# Shaping a nanobody against an ArsR family regulator

The target is an ArsR family transcriptional regulator from Actinomycetes.

Target sequence: MKQAGDPLSRVFQALADPTRRGILERLSAGPATVGELSEPFDISAPAISQHLRVLETSGLIERSTRAQWRVCTLRPEPLDAATAWVERNRALWQQKFDRLDDVLTDIRPGHADPTDRGRTPRLKE

Starting nanobody, numbered sequentially rather than by an antibody scheme: DVQLQASGGGSVQAGGSLRLSCVASQNGSSFALMGWYRQVPGSQRERVALIGLFSITYAGSVEGRFTISRDNAKNSIYLQMNNLKPEDSAVYYCRAWTRRSYWGQGTQVTVSS

The structures here are computed, so every effect on binding is a prediction rather than a measurement.

## The binder's CDR loops

Step 1. What does L53K do in the binder's CDR2?

Prediction: Binding is stronger, and this design becomes the baseline. Either residue makes a backbone hydrogen bond to target E25, so the contacts do not explain the gain, though lysine's positive charge may suit that glutamate.

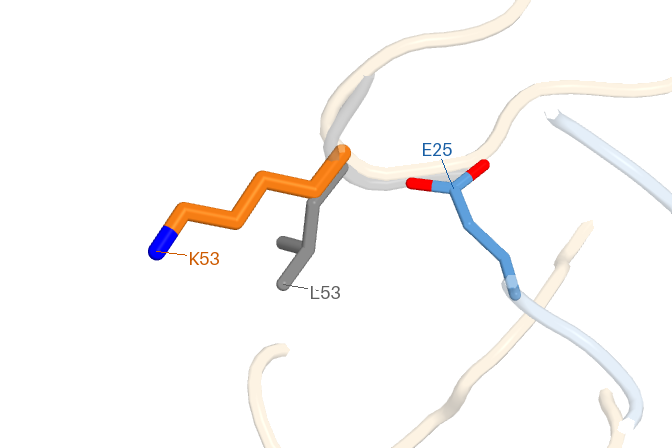
L53K beside target E25, with the old side chain gray, the new one orange and target residues blue. Each close-up shows one of several predicted models, with close polar atoms joined by dashes; only those that persist from model to model count as bonds in the text.

Step 2. How does S29D+L50I+W97L fare, with a mutation in each CDR?

Prediction: It outperforms the baseline in silico and is carried forward. Binder I50 still rests on target P40 and F41, L97 reaches target R26 as well as P40, and position 29 stays unengaged. Binder F54 gains contact with target E25, while T98 takes over a backbone bond to target R26 from R99, which now meets target A29. No single mutation can claim the credit.

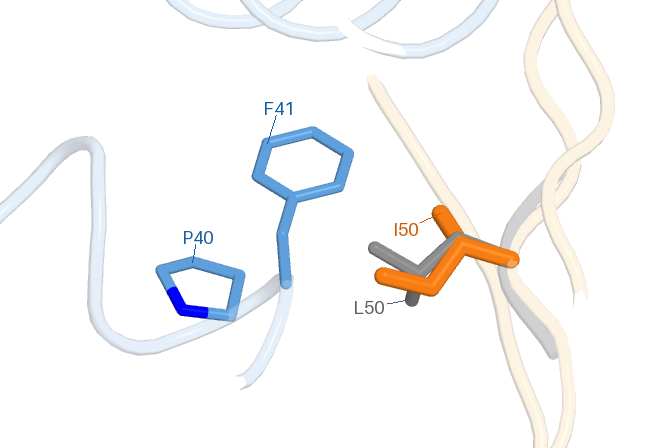
L50I beside target P40 and F41.

Step 3. What follows from R99T in CDR3?

Prediction: Binding is about the same, and the baseline keeps R99. Threonine also touches target A29, suggesting that this contact needs neither arginine's length nor its charge.

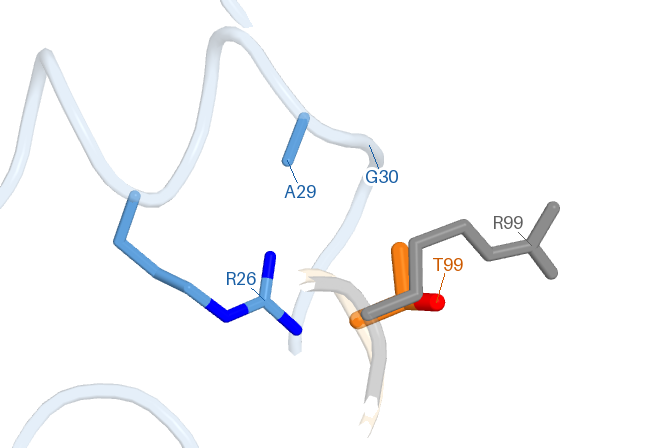
R99T with target R26, A29 and G30.

Step 4. What happens with I50F+F54G in CDR2?

Prediction: Binding is far weaker, with no reliable placement of the binder. Phenylalanine may crowd target P40 and F41, while glycine removes a ring lying against target E25 and could loosen the loop. Either might be responsible.

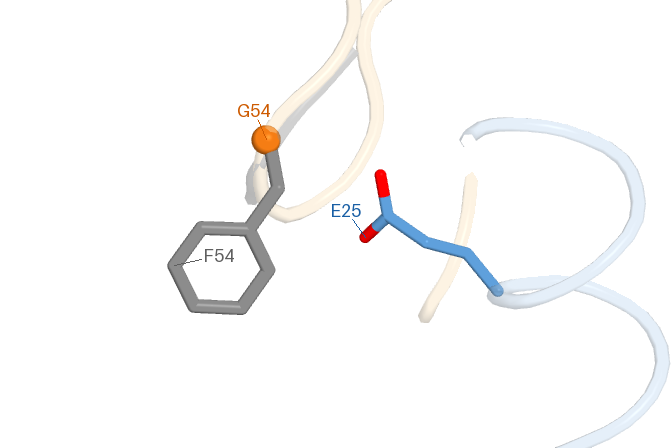
F54G near target E25, with the variant laid onto the baseline's pose.

## Along the target's P18 to A29 stretch

Step 5. What is the effect of A32G+S55T, in CDR1 and CDR2?

Prediction: The pair roughly ties in silico and is not kept. Binder G32 gives up alanine's faint contact with target E25, R26 and A29. Binder T55 stays against target R21 but trades serine's hydrogen bonding with target E25 for a bond to the target's P18 backbone, which may compensate.

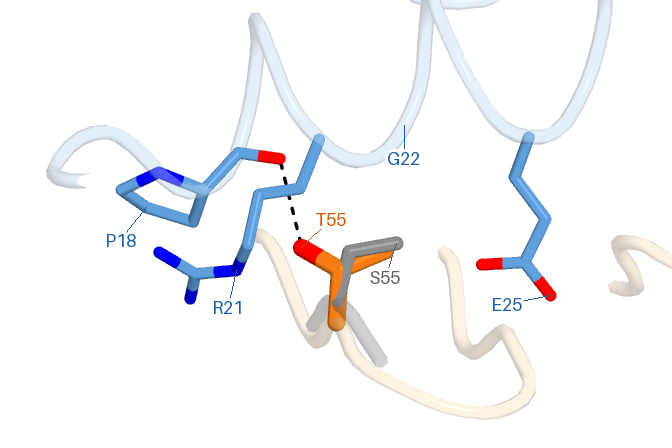
S55T among target P18, R21, G22 and E25.

Step 6. What about A32V+S55R at the same positions?

Prediction: This pair underperforms heavily in silico, and its binding position is uncertain. Both side chains grow, and arginine would bring a positive charge near target R21, so crowding or repulsion is plausible.

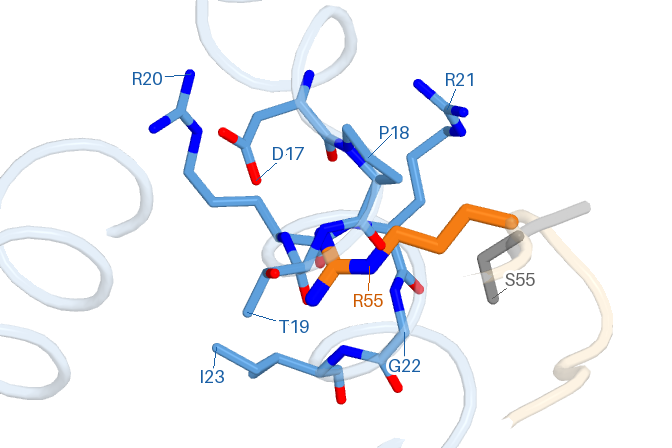
S55R laid onto the baseline's pose, with target residues D17 through I23.

Step 7. How does the binder respond to A32Y+R95L+T98I, in CDR1 and CDR3?

Prediction: Binding is much weaker, and no trustworthy complex emerges. Leucine cannot keep binder R95's salt bridge to target E39, and tyrosine adds bulk near the target helix. Binder T98 bonds to target R26 through backbone, so isoleucine's part is harder to judge.

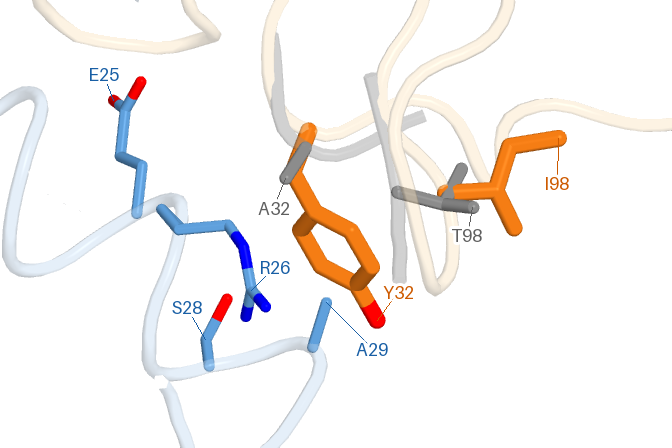
A32Y+T98I with target E25, R26, S28 and A29.

Step 8. Where does K53L+T57S+R100P, in CDR2 and CDR3, lead?

Prediction: The variant underperforms by a wide margin in silico. Without threonine's methyl group, binder S57 only grazes target P18, T19 and F41. Binder L53 keeps its backbone bond but undoes the gain of step 1. Position 100 has no lasting contact either way, yet proline might reshape CDR3: binder L97 leaves target R26, and binder R99 brings a like charge close to it.

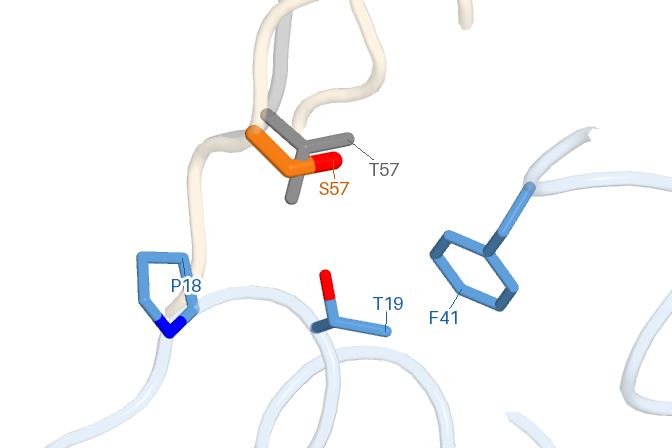
T57S beside target P18, T19 and F41.

Step 9. What comes of I50L+F54L+S55W, all in CDR2?

Prediction: Binding is far weaker. Binder L50 retains its contacts, and W55 spreads over target R21, G22, E25 and F41. However, binder L54 loses the backbone bonds to target R21 and E25, and binder T57 leaves target P18. The tryptophan may gain surface at the cost of displacing its neighbours, though its effect is not isolated.

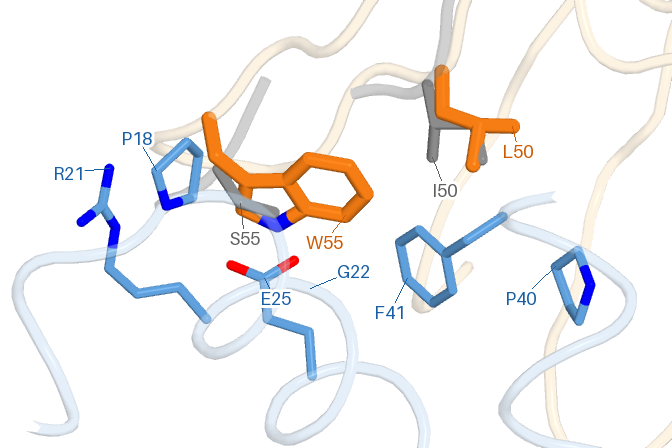
S55W+I50L with target P18, R21, G22, E25, P40 and F41.

## Around target E39, P40 and F41

Step 10. How does L33Y in CDR1 compare with the baseline?

Prediction: It underperforms severely in silico, without a dependable binding position. Binder L33 lies against target E25 and F41, where a longer, rigid tyrosine probably does not fit.

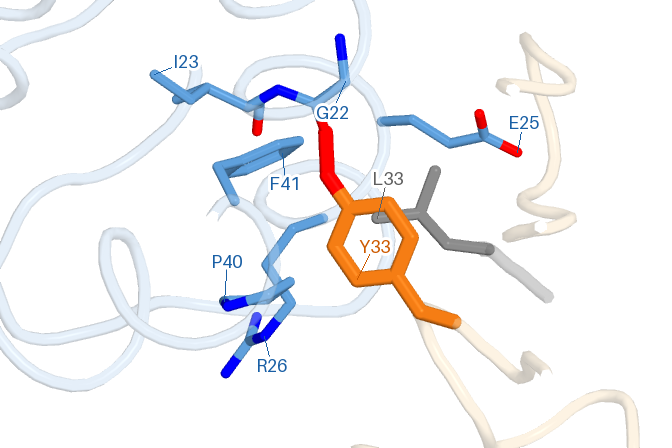
L33Y among target G22, I23, E25, R26, P40 and F41.

Step 11. What does R95V do in CDR3?

Prediction: Binding is much weaker, and the complex cannot be modelled with confidence. Short, uncharged valine cannot form arginine's salt bridge to target E39. As the only mutation here, it points to that charge pair as an anchor.

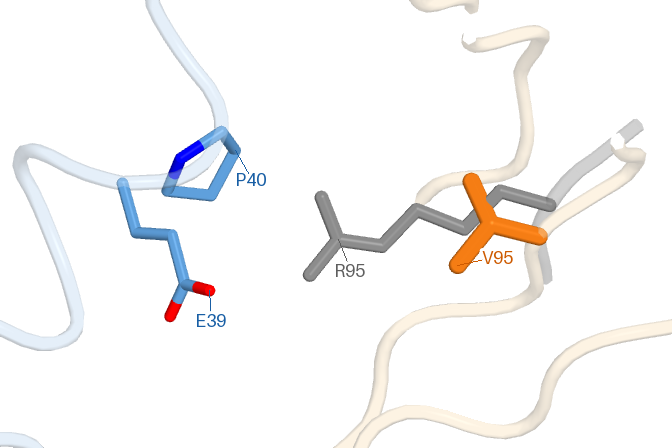
R95V beside target E39 and P40.

Step 12. What happens when CDR2 carries I50L+S55W+T57D?

Prediction: The combination greatly underperforms in silico. Binder L50 still meets target P40 and F41, and W55 bonds to the target's P18 backbone. But binder D57 loses touch with target P18 and T19, and binder F54 loses its backbone bond to target R21. Charged aspartate may be a poor substitute for threonine against a proline ring.

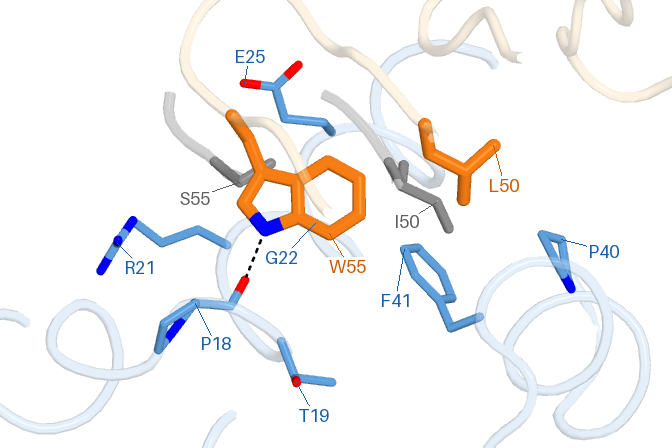
S55W+I50L with target P18, T19, R21, G22, E25, P40 and F41.

Step 13. How does L33P+I50P+I56L fare, across CDR1 and CDR2?

Prediction: Binding is far weaker, with no convincing arrangement of the chains. The prolines replace side chains touching target F41 and may also distort the binder's backbone. Binder I56 only brushes target P18, making it a less likely cause.

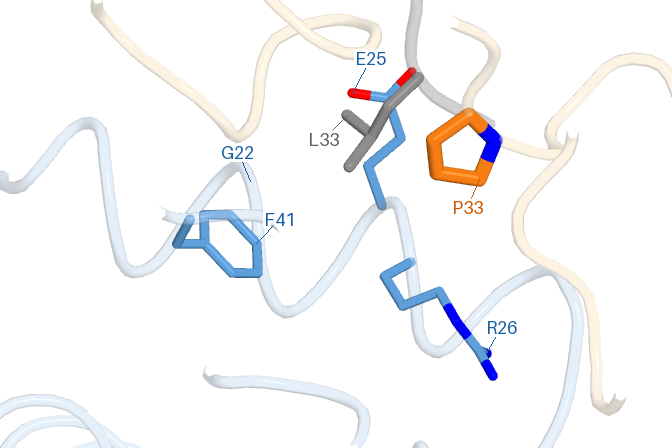
L33P with target G22, E25, R26 and F41.

Step 14. What results from G28L+L97I, in CDR1 and CDR3?

Prediction: Binding is stronger, and both mutations join the baseline. Position 28 stays clear of the target, while binder I97 keeps target P40 but releases R26. Elsewhere, binder L33 gains target G22, and binder R99 hydrogen-bonds to the target's A29 backbone. The benefit may be indirect and cannot be assigned to either mutation alone.

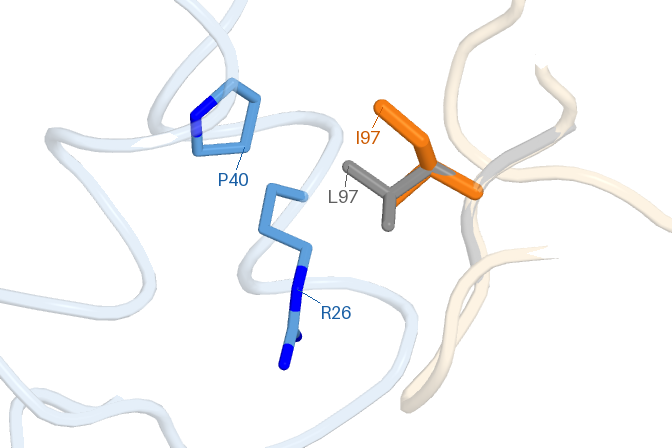
L97I beside target R26 and P40.

## Around target E25

Step 15. What does S55L change in CDR2?

Prediction: It underperforms in silico. Leucine touches target P18, R21 and G22 but has no hydroxyl to offer target E25, and binder K53 and F54 also lose their backbone bonds to that glutamate. Serine appears to support a polar network that extra hydrophobic contact does not replace.

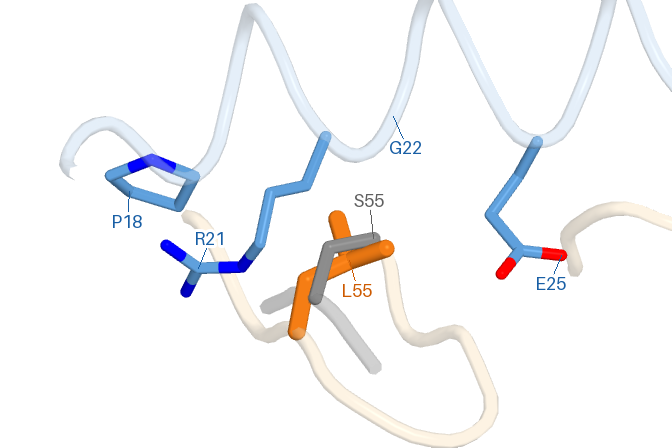
S55L among target P18, R21, G22 and E25.

Step 16. What is the outcome of L33F+I50R+F54G, in CDR1 and CDR2?

Prediction: Binding is much weaker, and the binder's placement is unresolved. Possible causes are a bulky ring at binder position 33, a charge against nonpolar target P40 and F41, and the loss of binder F54's ring.

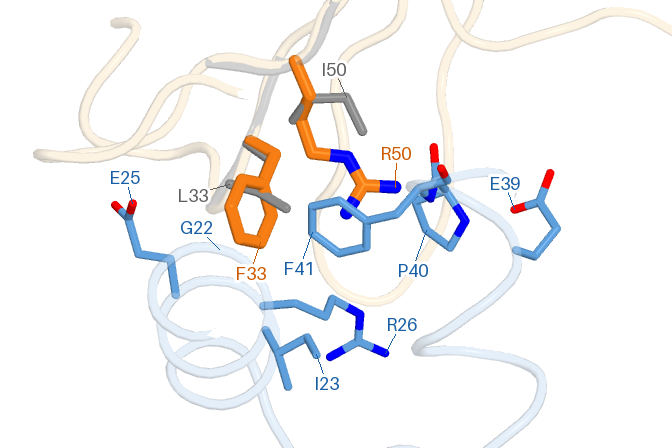
L33F+I50R laid onto the baseline's pose, near target residues including E25, P40 and F41.

Step 17. What does A32Y do on its own in CDR1?

Prediction: It underperforms sharply in silico. Tyrosine lies against target E25, S28 and A29, where alanine made little contact, but binder T98 loses its backbone bond to target R26. The ring may nudge CDR3 aside, and could have contributed to the result of step 7.

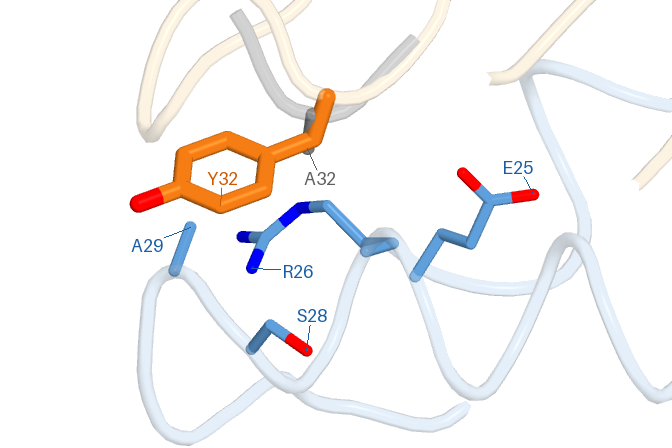
A32Y with target E25, R26, S28 and A29.

Step 18. How does F54W in CDR2 compare?

Prediction: Binding is essentially unchanged, so the baseline keeps F54. Tryptophan preserves the backbone bonds to target R21 and E25 and still leans on that glutamate, suggesting that either aromatic ring serves.

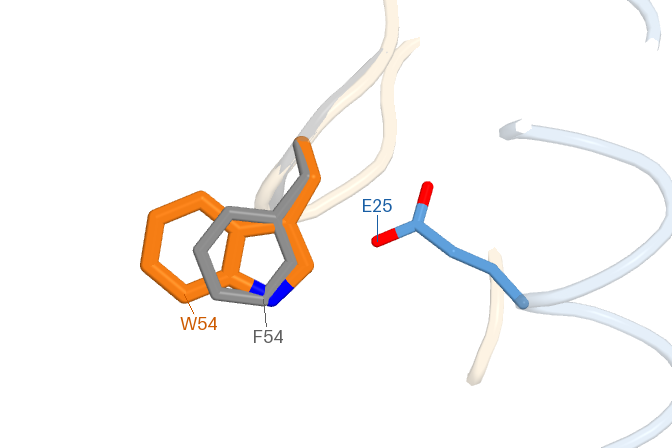
F54W beside target E25.

## The whole interface

The best design comes from step 14. It carries G28L+S29D+L50I+L53K+W97I relative to the start, with far stronger predicted binding and a confidently modelled interface.

Final sequence: DVQLQASGGGSVQAGGSLRLSCVASQNLDSFALMGWYRQVPGSQRERVAIIGKFSITYAGSVEGRFTISRDNAKNSIYLQMNNLKPEDSAVYYCRAITRRSYWGQGTQVTVSS

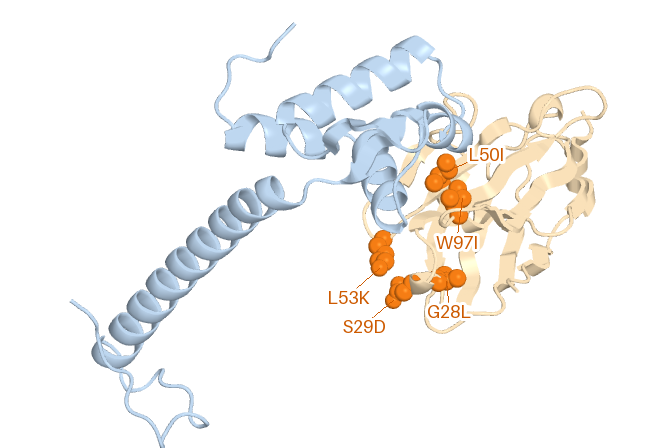
The final complex, with the target pale blue, the binder pale orange and side chains that differ from the start as orange spheres.

Around target E25, the predictions favor a binder with lysine at 53, an aromatic ring at 54 and a small hydroxyl side chain, serine or threonine, at 55. They also favor keeping binder T57 against target P18 and T19, although it is only ever changed alongside other residues.

At target P40 and F41, they favor aliphatic side chains such as binder L33, I50 and I97, with binder R95 supplying a positive partner for target E39. The binder's framework residues Y37 and R47 hydrogen-bond to the backbone of this patch and remain untested. Binder position 32 is best kept small, while 99 tolerates threonine.

The predictions disfavor tyrosine at binder position 32 or 33, large side chains at 55 and removal of R95. Combinations with glycine at 54, or with phenylalanine, arginine or proline at 50, also fare poorly. On this target, added contact tends not to pay when it costs the existing backbone hydrogen bonds.